Shaping a minibinder for a Caulobacteraceae 3D domain protein

The target is a 3D domain-containing protein from the bacterial family Caulobacteraceae, and the sequence used here may be just one domain of it.

Target sequence: MRRRLAATLAAISAFACVSNAQAATSDPIGDMIMSVVTGSVPGAPGWNVKATLYHAGAKGVGALDSLGCKVVAMRTVAVDKTLIPRRSVLFIKETVGLKMPDGTSHDGYWYASDTGGAIKGKRIDLFTGKGSSSMNPVKRLNLATLTAVKVGDFKGCPPA

Starting binder, 63 residues: MEYLRKMKKEDYYLFAYRDKEGNLVYFVYKEKKDGSLELQNIFLYKDGEVYAYPPSDYKKFFQ

Predicted structure:
């Protein structure tokens, strides 16, 4: 008896949600993409940031970032945590297509898991990998103004 | 691929397609001063995730 009433209420709720849903209006994925590309995500932070590059030292000792995570080449970004919260996932359109260490193309996503004493304000520091030679393929990003948009948060550590 | 729709925002145009597997593919162009369009990014929406590709990957989406 109670199950029949619960099923009826659940069906009504599901129908009401569907009738109010996205089916009537738009492409929400396309809308999100256009907001990211134009740098005007409503309610989500976006910044024009000056970028620099950094790398793990020559001795091959893995660096831990400000969250205690191992730095990940072409994924870890150092930020001013008072402006860009740590654990933010950033999309940086200017980095799309850059060569990754494994030979694949960069998808534009960076993980705000590090900080630095010199990294304040609208400034970011892109971790490129081991040794200074890791910066050579992406030298054009150094001192460039990039478009960073927060598109989400991550748990744990930056993925490889 | 099946063309779905065109969207415009500022000087950007987005063209949306559905591929043979049912995924959504988005081509994003920027309008240049002379009125022509330059491909900026390609996005794939698959299994609830958005993937970004550079313009040089264009052929991968049209075989």

The site centers on a target helix running from about Ile29 to Thr38. Its greasy side chains include Ile33, Met34 and Val37, with the acidic Asp27 and Asp31 near one end. Alongside lie the target's Phe91, Val96 and the charged pair Lys93 and Glu94. The binder meets this surface with a set of beta strands.

Every structure and change in binding here comes from prediction, with nothing measured. Each step mutates the best design so far, called the parent.

1. Gln40→Glu with Asn41→Ile strengthens predicted binding to the target. On the binder's fourth strand, Gln40 has no lasting contact and Asn41 only grazes the target. Glu40 forms a salt bridge with target Lys93, despite sitting near the like-charged Glu94, while Ile41 packs against target Lys93 and Val96. The pose shifts, and binder Ala52 reaches target Val96. Either mutation could be responsible, and both carry forward.

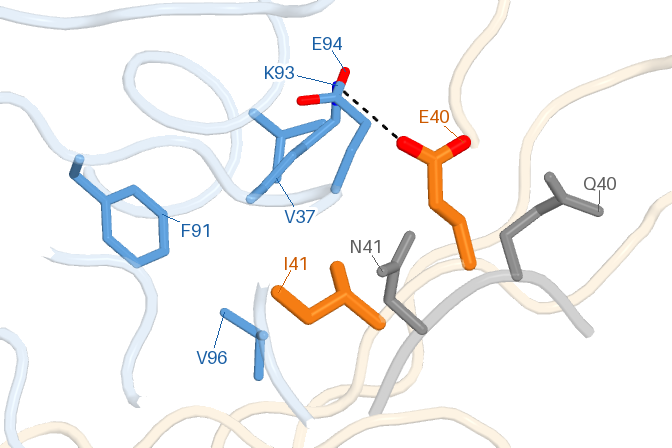
Gln40→Glu and Asn41→Ile near target Lys93, Glu94 and Val96, with old side chains gray, new ones orange and target residues blue. Here and below, any dashes link polar atoms that lie close in one sampled model; the description keeps to bonds found in a majority of the models.

2. The modelled affinity of the Met7→Asn, Tyr26→Arg variant seems lower than the parent's. On the first strand, position 7 trades packing against target Gly30 and Asp31 for a hydrogen bond to target Asp27. On the third, Tyr26 hydrogen-bonds to that aspartate and covers target Ile29, Gly30 and Ile33; arginine makes a salt bridge instead but covers only Ile33. Lost packing may outweigh the new polar contacts, though the mutations cannot be separated. The parent stays.

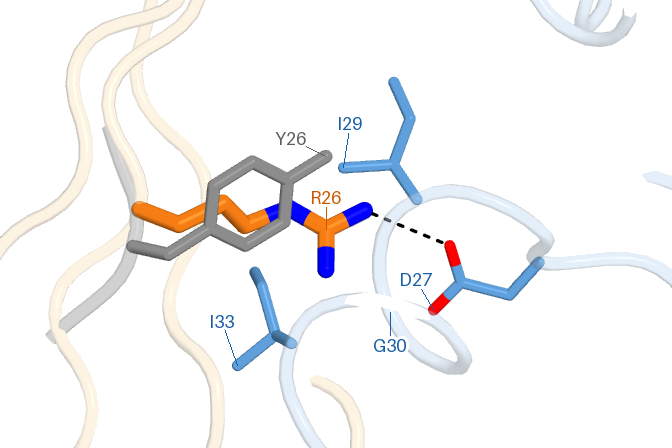
Tyr26→Arg beside target Asp27, Ile29, Gly30 and Ile33.

3. If Glu10→Ile and Phe43→Trp go in, the parent is expected to remain the better binder. Loop position 10 rests on target Thr38 either way. On the fourth strand, tryptophan keeps phenylalanine's contacts with target Ile33 and Val37 and adds Val36 and Phe91, while binder Ile41 loses target Lys93. The larger ring may unsettle its neighbors, but the contacts give no clear explanation. Both mutations are dropped.

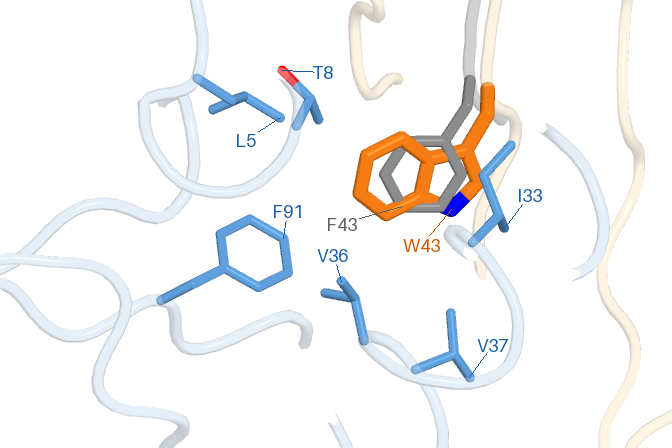
Phe43→Trp among target Ile33, Val36, Val37 and Phe91.

4. For Leu14→Gln, computed binding is higher. Leucine on the second strand lies against target Gly30, Ile33 and Met34. Glutamine gives up Ile33, keeps the other two and hydrogen-bonds to the backbone of Gly30. Glycine leaves the helix backbone exposed, which probably lets a polar side chain earn its place on this greasy face. Binder Met7 also picks up target Met34. Gln14 joins the parent.

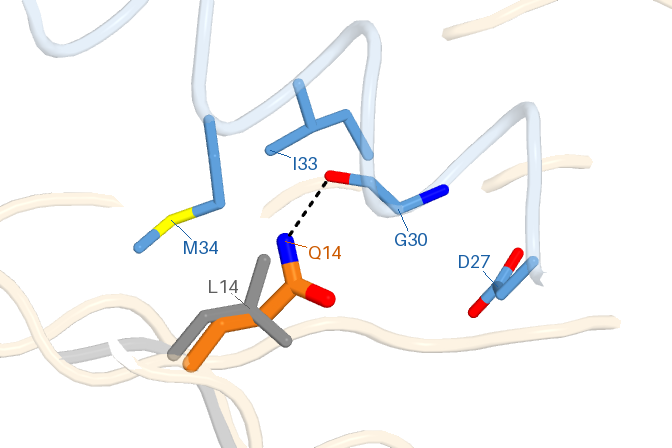
Leu14→Gln against target Gly30, Ile33 and Met34.

5. The Ala52→Val variant is compared with the parent, and its predicted binding is judged far worse. Alanine on the fifth strand touches target Phe91 and Val96, whereas valine keeps only Val96. The losses spread: binder Ile41, Phe43 and Pro54 part from target Lys93, Phe91 and Val96, respectively. Valine's branched shape may hold the surfaces apart, and it is discarded.

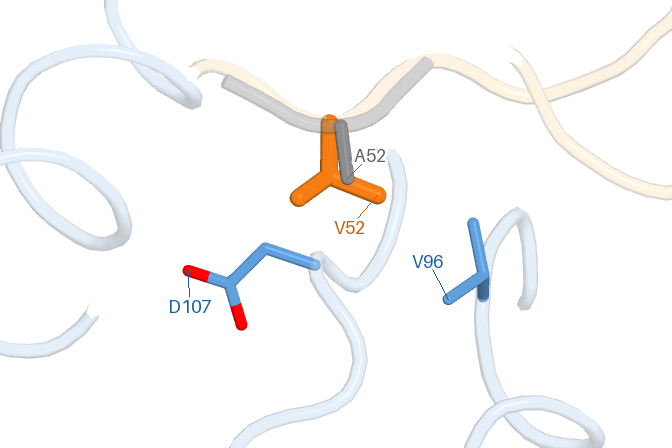
Ala52→Val near target Val96 and Asp107, with the old binder laid onto the new pose.

6. Together, Met7→Lys and Ala52→Pro improve predicted binding. Methionine packs against target Gly30, Asp31 and Met34; lysine lies along Asp27 and Gly30 and forms a salt bridge with Asp31. Proline preserves both of alanine's partners, target Phe91 and Val96, perhaps because its compact ring fits where valine's fork does not. Binder Tyr12 also trades packing on target Met34 for Lys93. Neither mutation can claim the gain alone, and both are kept.

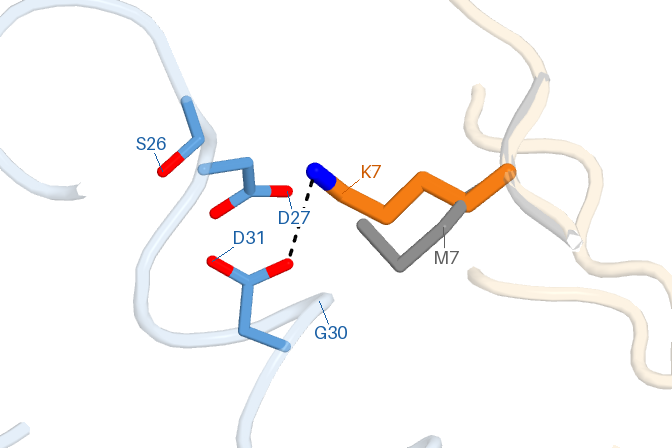
Met7→Lys near target Asp27, Gly30 and Asp31, with the old binder laid onto the new pose.

7. The Ile41→Leu variant's modelled affinity appears about the same as the parent's. Leucine still meets target Val96, but packing against target Lys93 disappears here and at binder Tyr12 and Glu40. In possible compensation, Glu40 no longer sits near the like charge of target Glu94, and binder Pro52 reaches target Asp107. Either hydrophobic shape seems acceptable, and Ile41 stays.

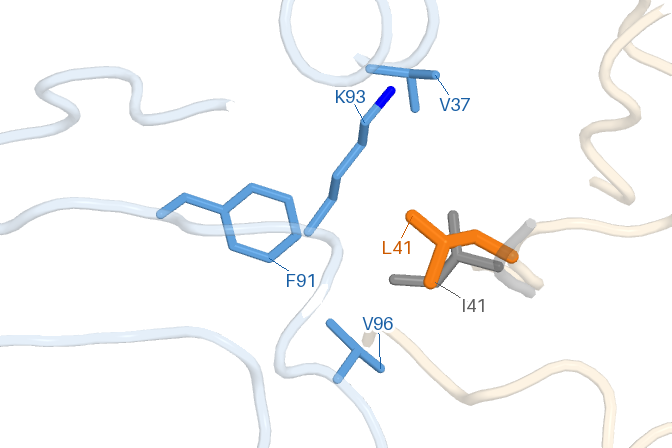
Ile41→Leu among target Val37, Phe91, Lys93 and Val96.

8. With Tyr26→His and Asp47→Asn in place, the parent is predicted to be roughly matched. Histidine keeps only target Ile33, giving up tyrosine's hydrogen bond to Asp27 and its contacts with Ile29 and Gly30. Binder Lys7 gains a salt bridge to target Asp27, which may help cover the loss. Loop position 47 has no stable contact in either form. The parent is unchanged.

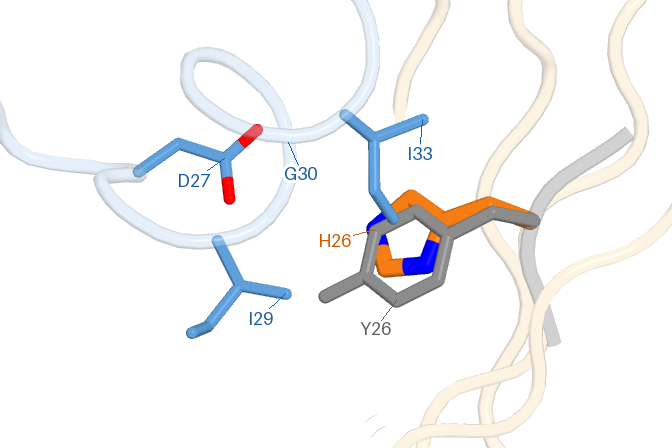
Tyr26→His beside target Asp27, Ile29, Gly30 and Ile33.

9. For Phe43→Tyr with Glu49→Gln, predicted binding is much lower. Phenylalanine sits among target Ile33, Val37 and Phe91, but tyrosine retains only Ile33, and the pose shifts. On the fifth strand, position 49 loses just a glancing contact with target Arg4. Tyrosine is the likelier culprit, since a hydroxyl is costly to bury among hydrophobic groups. Neither mutation survives.

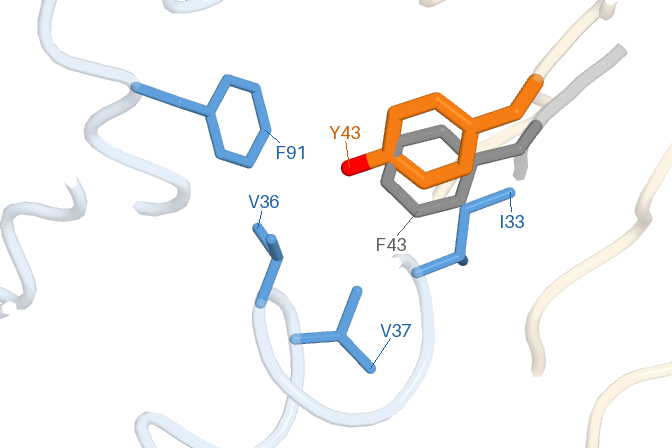
Phe43→Tyr among target Ile33, Val36, Val37 and Phe91.

10. Set against the parent, the Gln14→Leu, Phe43→Tyr variant is also judged far worse in computed binding. Leucine regains target Ile33 but forfeits the hydrogen bond to the Gly30 backbone, undoing step 4. Tyrosine again loses target Val37 and Phe91. Two large drops sharing the same lost contacts strengthen the case against Tyr43, although it is never tested alone. The parent stands.

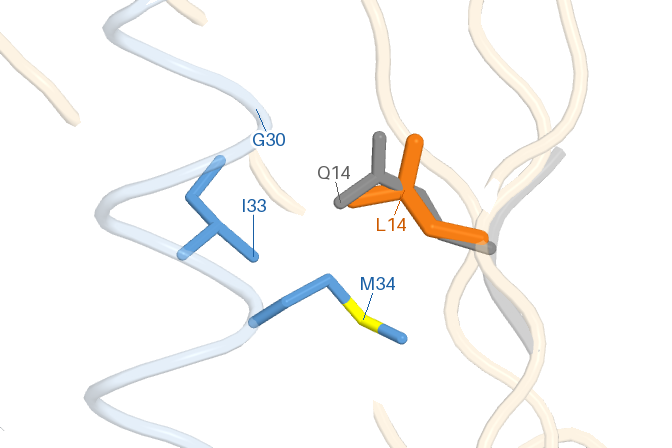
Gln14→Leu against target Gly30, Ile33 and Met34.

11. Tyr53→Phe with Pro54→Ile weakens predicted binding. Either ring at position 53, on the fifth strand, only brushes target Val96, and isoleucine in the following loop keeps proline's contacts with target Val96 and Gly97. Yet the pose shifts, and binder Glu40 and Ile41 stop packing against target Lys93. These positions may matter by setting how the binder sits. Both mutations are left behind.

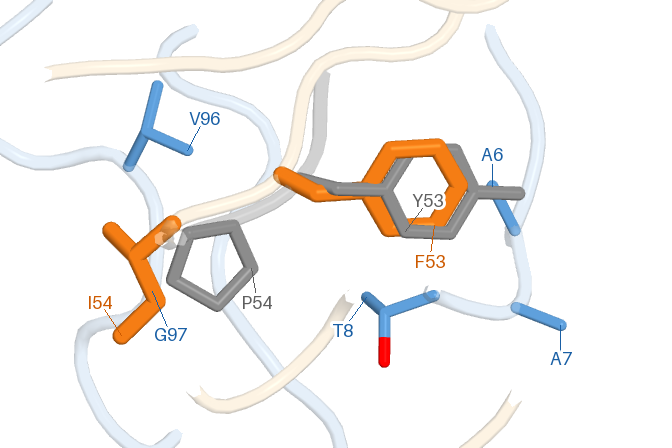
Tyr53→Phe and Pro54→Ile near target Val96 and Gly97, with the old binder laid onto the new pose.

12. The Tyr12→Met variant appears to have lower modelled affinity than the parent. Tyrosine on the second strand packs against target Val37, Thr38 and Lys93, and hydrogen-bonds to the lysine. Methionine retains Val37 and Thr38 but loses Lys93 entirely. Hydrophobic bulk is apparently not enough: the hydroxyl-tipped ring serves both the helix and the charged residue beside it. Tyr12 stays.

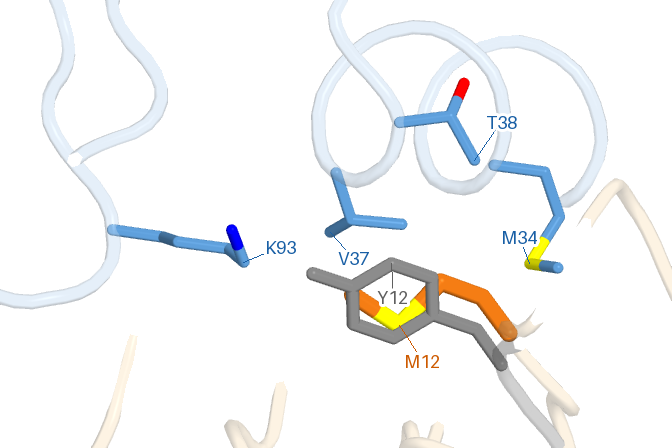
Tyr12→Met near target Val37, Thr38 and Lys93.

13. If Lys7→Glu is made, the variant is expected to bind about as well as the parent. That is surprising, because lysine's packing and its salt bridge to target Asp31 give way to a negative charge near that aspartate. Binder Val50 gains target Ile33, but the contacts do not really explain the tie. The salt bridge seems dispensable, hinting that Pro52 mattered in step 6. Lys7 is retained.

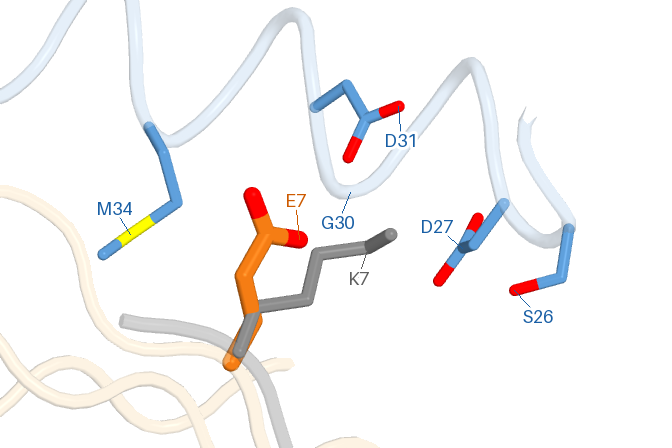
Lys7→Glu near target Asp27, Gly30 and Asp31.

14. For Gln14→Leu with Ile41→Asp, predicted binding falls steeply. The variant cannot be placed reliably on the target, so its contacts are unknown. Leucine cannot make glutamine's hydrogen bond to target Gly30, but earlier designs dock with Leu14. Suspicion therefore falls mainly on aspartate, which replaces packing against target Lys93 and Val96 with a charge, in a region that already holds binder Glu40 and target Glu94. Both mutations are dropped.

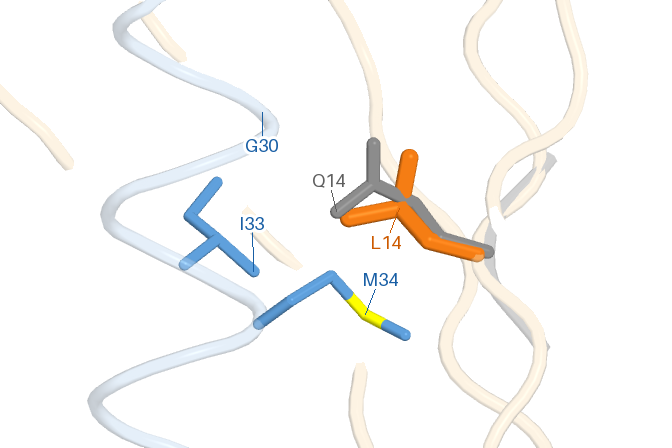
Gln14→Leu near target Gly30, Ile33 and Met34, with the variant laid onto the earlier design's pose.

15. Weighed against the parent, the Lys7→Glu, Tyr53→Phe variant comes out worse in predicted binding. Glu7 again faces the like charge of target Asp31. Phe53 makes only slight contact with target Val96 and Arg3, and binder Glu40 stops packing on target Lys93. Since Lys7→Glu alone is about neutral, the cost probably comes from Phe53 or the combination, though the contacts reveal no role for the missing hydroxyl. The parent stays.

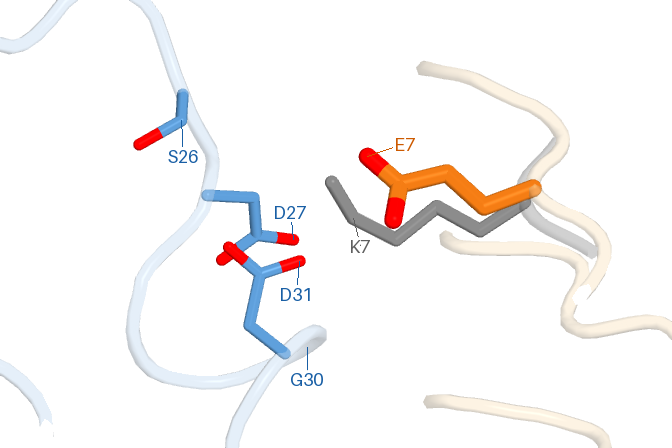
Lys7→Glu beside target Asp27, Gly30 and Asp31.

16. Asp47→Glu leaves predicted binding essentially unchanged. Neither side chain makes a lasting contact with the target from this loop, so lengthening it while keeping its charge presumably has little to act on. Asp47 remains.

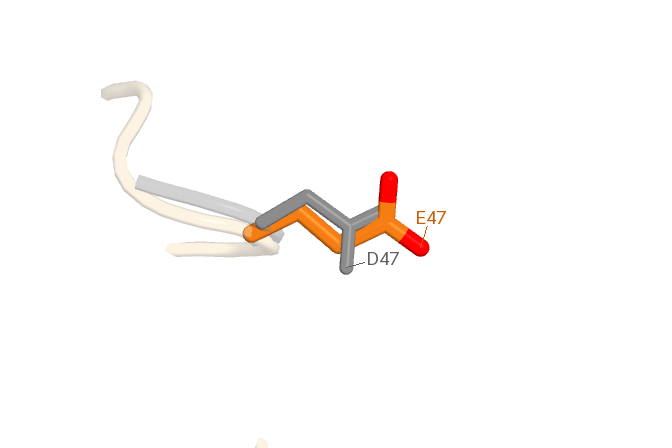
Asp47→Glu, with no target residue close enough to be drawn.

17. The computed affinity of the Glu10→Asp, Tyr12→Arg variant looks lower than the parent's. The shorter aspartate loses glutamate's hydrogen bond to target Ser40 and scarcely reaches Thr38. Arginine packs against target Met34 and Val37 but replaces tyrosine's hydrogen bond to Lys93 with a like charge nearby. Binder Lys9 also loses target Ser35 and Thr38. Either mutation could hurt, and neither is kept.

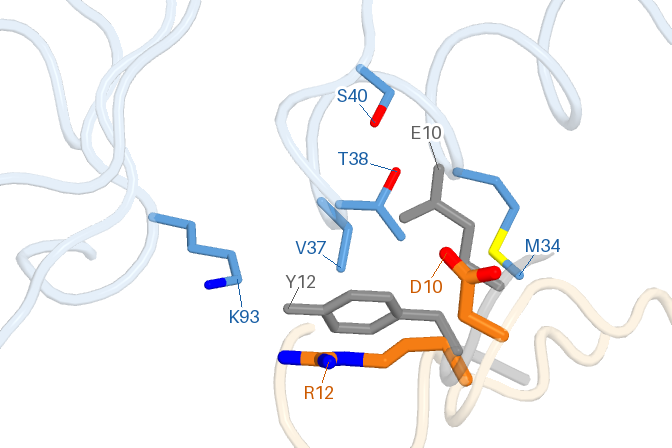
Glu10→Asp and Tyr12→Arg near target Val37, Thr38, Ser40 and Lys93.

18. If Tyr45→Lys goes in, the parent is predicted to be outperformed. Both side chains pack against target Ile29 from the fourth strand, so the contacts do not account for the gain. Lysine's hydrocarbon stem can stand in for a ring, and its charge may suit the acidic end of the target helix, though no salt bridge appears. Lys45 is carried forward.

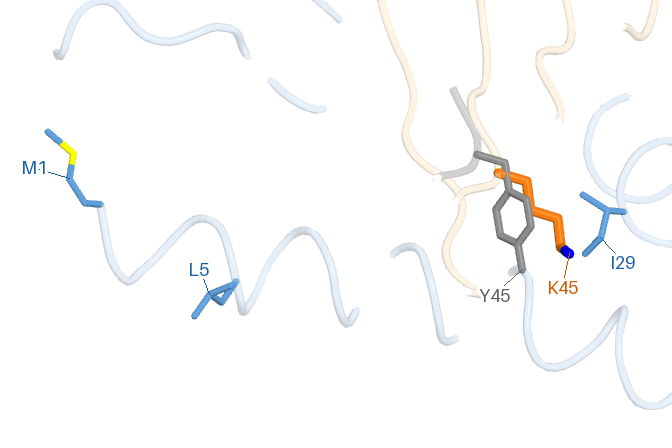
Tyr45→Lys near target Met1, Leu5 and Ile29.

The best design overall is the one from step 18, carrying Met7→Lys, Leu14→Gln, Gln40→Glu, Asn41→Ile, Tyr45→Lys and Ala52→Pro. It is predicted to bind far better than the starting design, with a confidently modelled interface.

Final binder: MEYLRKKKKEDYYQFAYRDKEGNLVYFVYKEKKDGSLELEIIFLKKDGEVYPYPPSDYKKFFQ

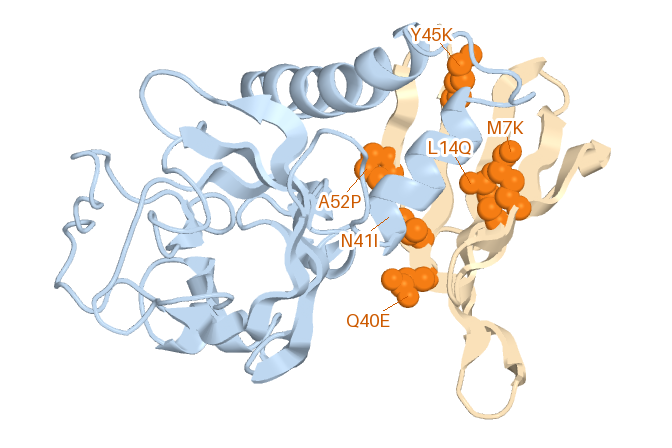
The whole final complex, with the target pale blue, the binder pale orange and side chains that differ from the start as orange spheres.

So what does this target want? The predictions favor a closely fitted hydrophobic center: phenylalanine at binder position 43 against target Ile33, Val37 and Phe91, isoleucine or leucine at 41 against target Val96, and a compact residue at 52, proline in the best design. Binder Val28 and Pro54 extend that packing.

Around it, they favor well-placed polar groups. Gln14 reaches the backbone of target Gly30, Tyr12 and Glu40 engage target Lys93, and Lys9 and Glu10 hold the helix end near target Thr38 and Ser40. At the acidic end, Arg5 and Tyr26 meet target Asp27, and lysine is preferred to tyrosine at 45. Positions 7 and 47 look forgiving, and 26 seems to accept histidine.

The predictions argue against valine at 52 and methionine at 12, each tested alone. From paired mutations only, they also discourage tyrosine or tryptophan at 43, aspartate at 41, arginine at 12 or 26, and disturbing Tyr53 and Pro54. Throughout, they tend to favor side chains that fit without pulling their neighbors off the target.